Interviewer: The target is the bacillithiol system redox-active protein YtxJ from Chitinophagaceae, possibly just one domain of it, and the design is a 63-residue minibinder.

Target: MLNWISLTEIDELIRIKEKSFQKPQVLFKHSTRCGTSSLVLNRLERAKEIPEADFYFVDLIRYRNVSNKIADLFNVYHESPQVLLIKNGKCYYEESHLGIDMHELNDQIALLN

Starting design: MTPKEEEDELRARYSAIKFELDLMLEEYGAGDPELAERIRQTKRTLRAIFKARQEAIQERAAQ

Co-folded model of the target and the binder:
Amino acid sequence: MLNWISLTEIDELIRIKEKSFQKPQVLFKHSTRCGTSSLVLNRLERAKEIPEADFYFVDLIRYRNVSNKIADLFNVYHESPQVLLIKNGKCYYEESHLGIDMHELNDQIALLN
Amino acid sequence: MTPKEEEDELRARYSAIKFELDLMLEEYGAGDPELAERIRQTKRTLRAIFKARQEAIQERAAQ
């Protein structure tokens, strides 16, 4: 079962960037007002193989400041829903909408090693 | 065309192609693992092309 770390403050992003030098950090941006976002979240939570990474959950409706900072800090165009794979301080891979898939995320993390 | 307009046009083209590939993956991929893998590889190539073009636009704008 995926253990989400709720991401609610901008300060946490700096710590996530630092942690990404040791372990992949995955940020998932979710909107409760978007049906696609709920579908994708369900797919991620039902995944049989979960990669070795820290998984963070961003509520886009409540924490737009965090979402804006993610786009700025990692130089990635905002999408909803969106997953970002952070390693070595940079966004290595991002995916959005129906393309979000744990199988591909596993493969992308494997390419880092 | 400004660098921002150029980048926006590039993103629009990338998004349109990605959308169609994601639809194909949804419609055909579950029953055909070989096709699904080919679509995923195509998406990786598309992403690499988009990133390379995006970087070129940004590099020219910085000069």

How does the binder sit?

Designer: Every structure and binding effect here is a computed estimate that only experiments could confirm. Two binder helices lie against a largely acidic surface. On helix 1, R11 rests on the target's loop residue Y77, K18 reaches target E95 and S96, and E26 pairs with target R43. On helix 2, K43 and R47 meet the target's strand at Y93 to E95, while R40 and R44 face its helix at H103, E104 and D107.

Interviewer: What does the binder change E26R do?

Designer: It ranks lower than the start. The glutamate on helix 1 forms a salt bridge with target R43, whereas arginine only grazes target L98. Replacing an attractive pair with like charges probably explains the loss.

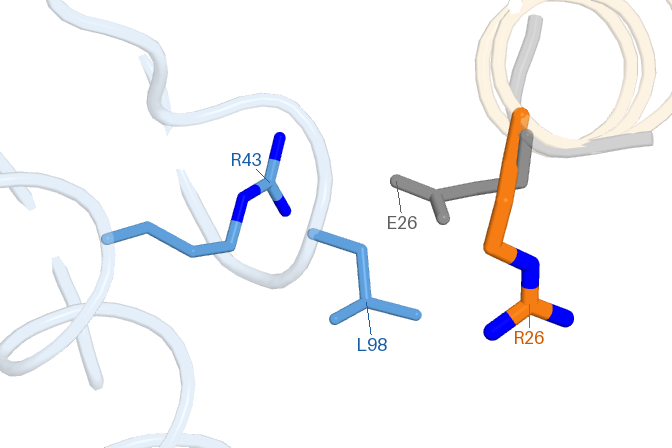
E26R with target R43 and L98, showing the old side chain in gray, the new one in orange and target residues in blue. Dashes in these pictures mark polar contacts in a single prediction; only those that persist from model to model count as bonds in the text.

Interviewer: And T45V?

Designer: It is predicted to be neutral, so the start remains the running best. Neither threonine nor the similarly sized valine keeps contact with the target from this spot on helix 2. Binder Q58 gains a hydrogen bond to target N75, without evident benefit.

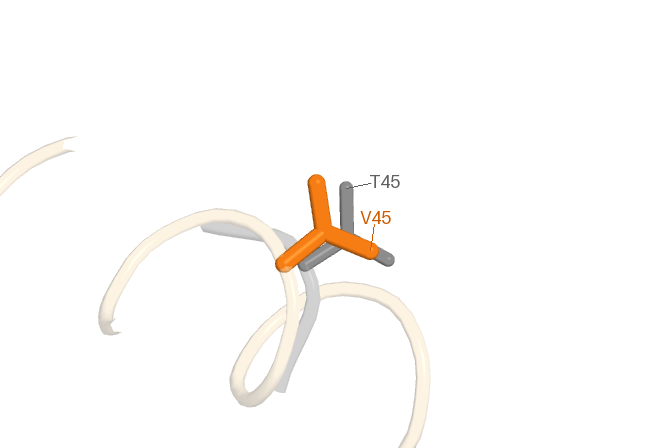
T45V, with no target residue near enough to draw.

Interviewer: What about its neighbor, with R44M?

Designer: The calculation strongly disfavors it. Arginine bridges to target E104 and D107, and with methionine the binder has no reliable placement. A long but uncharged side chain apparently cannot satisfy that acidic pair.

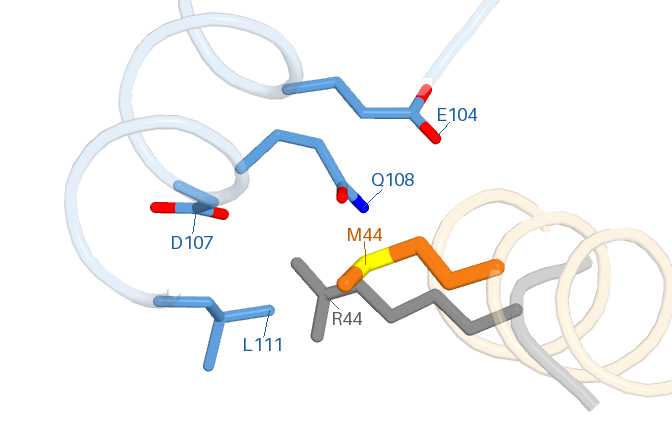
R44M with target E104, D107, Q108 and L111.

Interviewer: How does R47E fare?

Designer: It ranks far lower. R47, on helix 2, lies against target Y93, hydrogen-bonds to the E94 backbone and pairs with E95. Glutamate leaves the docking uncertain, plausibly because it brings negative charge to an already acidic strand.

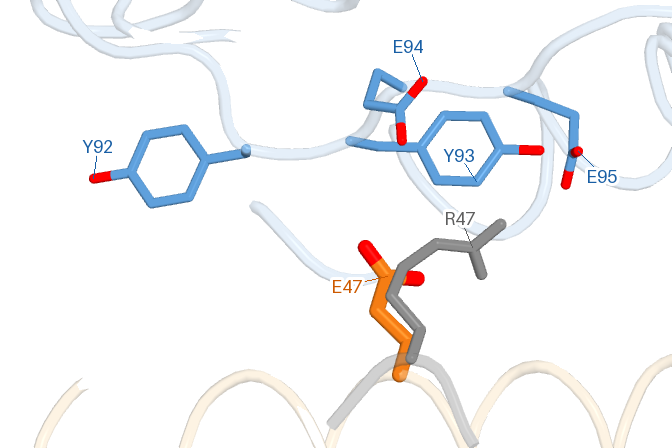
R47E with target Y92, Y93, E94 and E95.

Interviewer: And K43E, one turn back?

Designer: That is expected to reduce affinity sharply. The binder's lysine forms a salt bridge with target E95, and the variant finds no convincing arrangement. Repulsion between the glutamates is the likely cause.

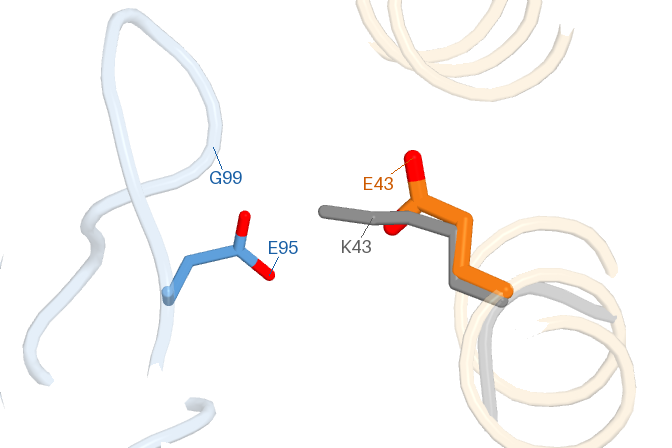
K43E laid onto the earlier design's pose, with target E95 and G99.

Interviewer: On helix 1, what does R11H do?

Designer: It ranks far higher and becomes the running best. Histidine keeps arginine's contact with target Y77 and adds a hydrogen bond to target E79. Binder E7 and D8 now make backbone hydrogen bonds with Y77, and E7 also rests against it. The compact ring may let this end of the helix settle closer to the loop. Meanwhile, binder R47 trades its salt bridge with E95 for one with E94.

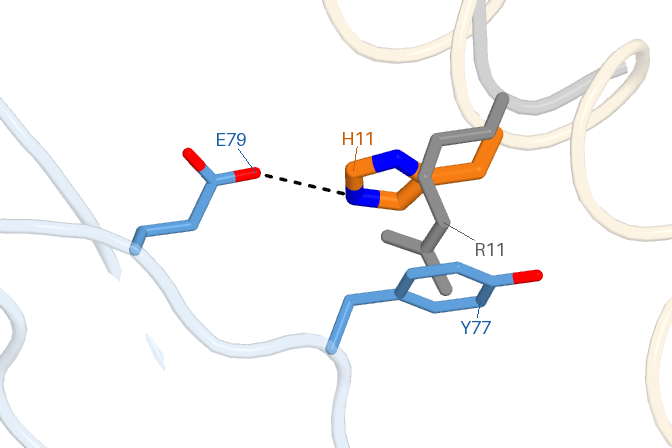
R11H with target Y77 and E79.

Interviewer: With H11 carried forward, how about R47N?

Designer: The calculation disfavors it. In the running best, R47 hydrogen-bonds to the target's Y92 backbone, lies on Y93 and pairs with E94. Asparagine only brushes E94, and binder R40 stops resting on target H103. Asparagine seems to lack both the reach and the charge.

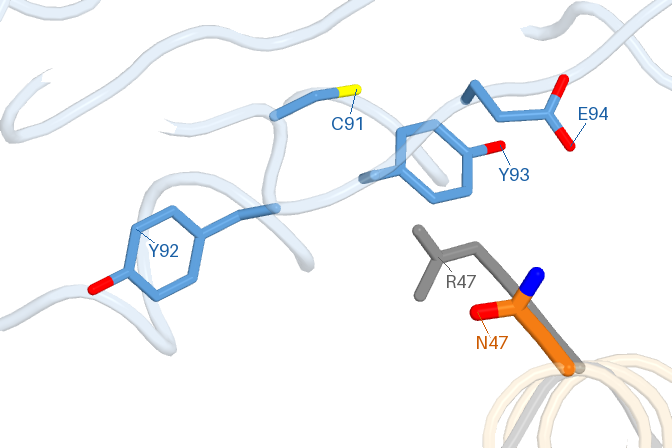
R47N with target C91, Y92, Y93 and E94.

Interviewer: What happens with E7M?

Designer: It is predicted to be strongly deleterious. E7 has a backbone hydrogen bond and close contact with target Y77, while methionine hardly meets it. Binder F50 also leaves Y77, and R47 loses its bridge to E94. Since methionine has the same backbone, the side chain presumably influences how the helix sits.

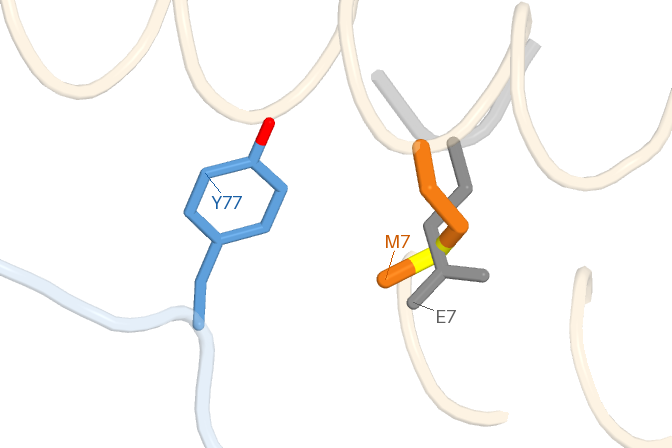
E7M with target Y77.

Interviewer: And R40L, on helix 2?

Designer: It ranks far below the running best. Arginine lies along target H103 and E104, with a hydrogen bond to the former and a salt bridge to the latter. Leucine can make neither bond and only skims E104, which suggests that hydrophobic contact is a poor substitute here.

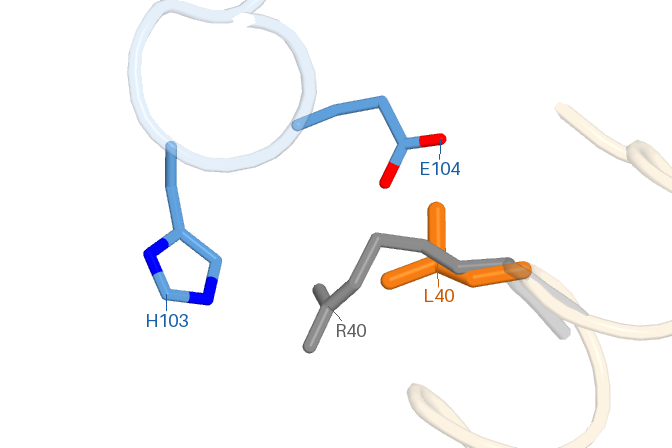
R40L with target H103 and E104.

Interviewer: What does D8M give?

Designer: A large drop in predicted affinity. Methionine keeps the backbone hydrogen bond with target Y77 and lies against it, but lacks the one made by aspartate's side chain. Binder E7 loses its bond to Y77 and F50 its contact. A new bond from binder S15 to target E79 apparently cannot compensate.

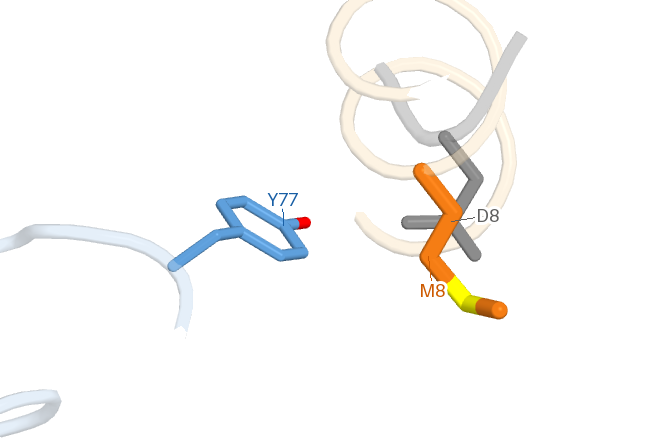
D8M with target Y77.

Interviewer: How does D22W turn out?

Designer: It ranks lower. D22, on helix 1, sits near the like charge of target E95. Tryptophan removes that pairing, hydrogen-bonds to the target's S96 backbone and lies against S96 and H97, while binder Y14 gains contact with E94. But the binder shifts, and E7 and D8 lose their backbone bonds with Y77. The local gains seem to cost a more valuable grip on the loop.

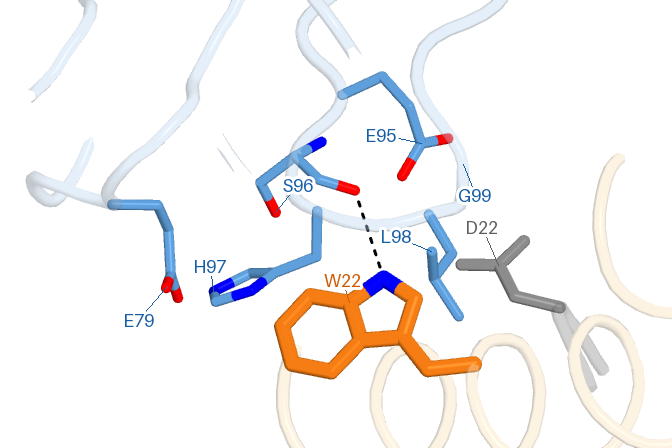
D22W with target E79, E95, S96, H97, L98 and G99.

Interviewer: What about R47K?

Designer: It is heavily disfavored by the calculation. Lysine keeps the salt bridge with target E94 and bonds to its backbone, but gives up arginine's contacts with Y92 and Y93. The backbone bonds from E7 and D8 to Y77 disappear too. Taken with glutamate and asparagine, this suggests the site needs arginine's long reach and flat guanidinium group as well as its charge.

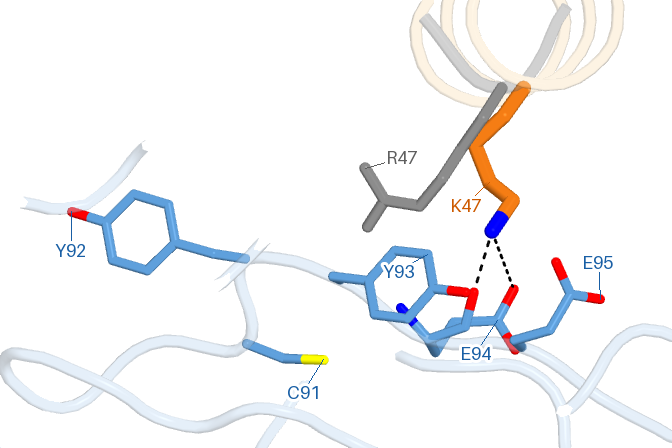
R47K with target C91, Y92, Y93, E94 and E95.

Interviewer: And D8R?

Designer: Affinity is expected to fall steeply. Arginine loses aspartate's hydrogen bonds with target Y77 and scarcely reaches it, while binder E7 loses its bond there and F50 slips away. The S15 bond to E79 appears again, but a long side chain seems to fit this spot poorly.

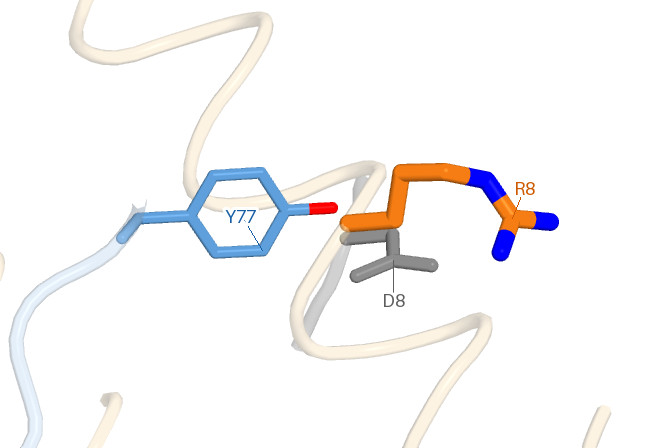
D8R with target Y77.

Interviewer: What does D8E do?

Designer: It also ranks far lower. Glutamate retains the charge but holds no lasting target contact. F50 leaves Y77, and R47 switches its salt bridge from E94 to E95. Methionine, arginine and glutamate are all longer than aspartate, so its short reach is probably what suits the bond to Y77.

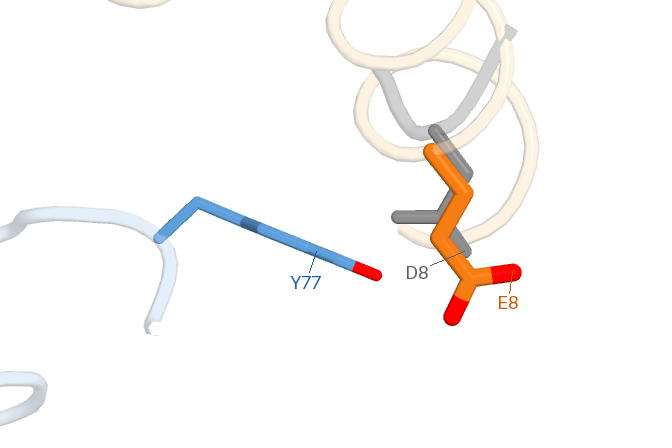
D8E with target Y77.

Interviewer: Near the end of helix 2, how does Q58G fare?

Designer: The prediction is strongly deleterious. In the running best, glutamine hydrogen-bonds to target N75, while glycine makes no steady contact. Binder E7 and F50 also stop resting on Y77. The missing bond may be responsible, and glycine could loosen the helix as well.

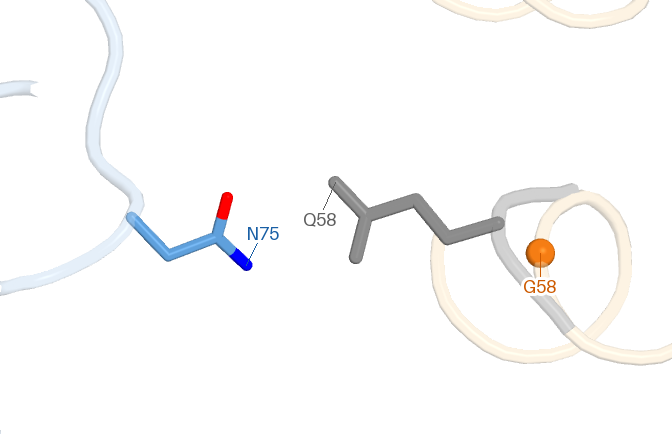
Q58G with target N75.

Interviewer: And K4E, early in helix 1?

Designer: It ranks much lower. Lysine has only glancing contact with target Y77, yet glutamate leaves the binder without a dependable placement. The contacts don't explain this, though extra negative charge near an acidic target could contribute.

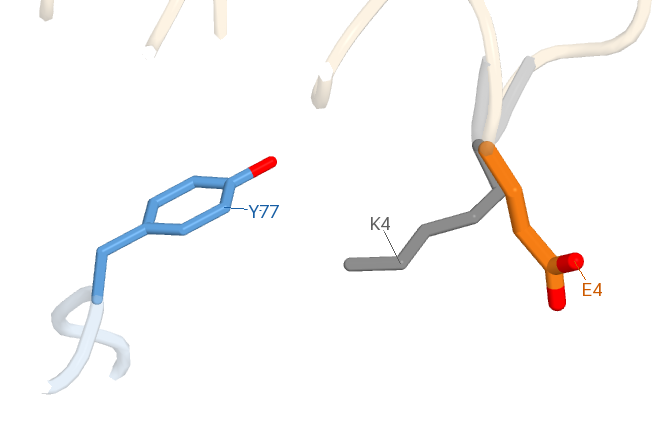
K4E laid onto the earlier design's pose, with target Y77.

Interviewer: What about Q54R?

Designer: It is expected to enhance affinity and becomes the running best. Glutamine on helix 2 hardly reaches target N75 and Y77. Arginine lies against both and hydrogen-bonds to the backbone and side chain of N75, so its length and hydrogen-bond donors appear to suit this loop. Elsewhere, binder R40 gains a salt bridge with D107, R47 moves its bridge from E94 to E95, and E7 no longer rests on Y77 but keeps its backbone bond.

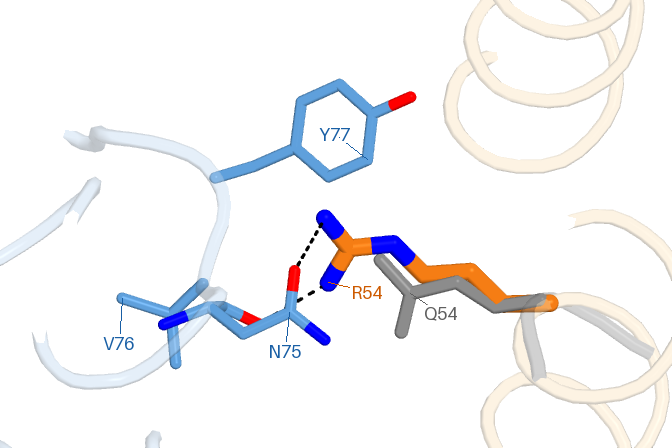
Q54R with target N75, V76 and Y77.

Interviewer: Which design is best overall?

Designer: R11H+Q54R ranks far higher than the start, and its interface is predicted with confidence.

Final design: MTPKEEEDELHARYSAIKFELDLMLEEYGAGDPELAERIRQTKRTLRAIFKARREAIQERAAQ

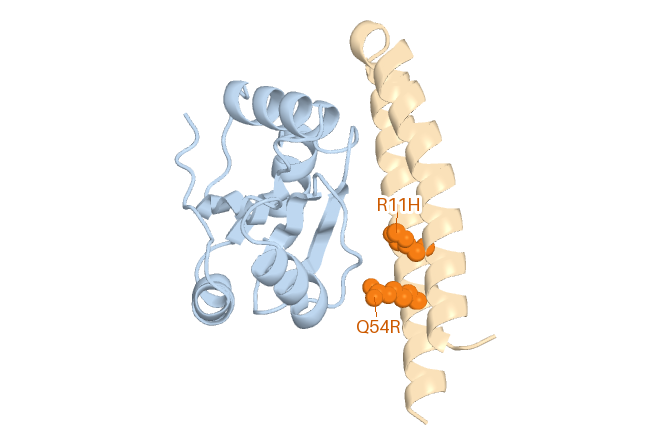
The whole final complex, with the target in pale blue, the binder in pale orange and the side chains that differ from the start as orange spheres.

Interviewer: So what does this target want from a binder?

Designer: The predictions favor gripping the target's N75 to E79 loop with both helices. That means histidine at binder position 11, a short aspartate at 8, glutamate at 7, arginine at 54 and glutamine at 58. F50 also lies against target Y77, though no variant changes it.

Along the acidic strand and helix, they favor positive side chains: lysine at 43 and arginine at 40, 44 and 47, with lysine a poor replacement at 47. K18 also pairs with target E95, but is likewise untested. Opposite target R43, they favor keeping the negative E26.

They disfavor reversing charges at those salt bridges or at K4, swapping the interface arginines for hydrophobic residues, lengthening the side chain at 8 and putting glycine at 58. They also argue against bulk at 22, where new contacts come with a shifted binder and lost bonds to Y77.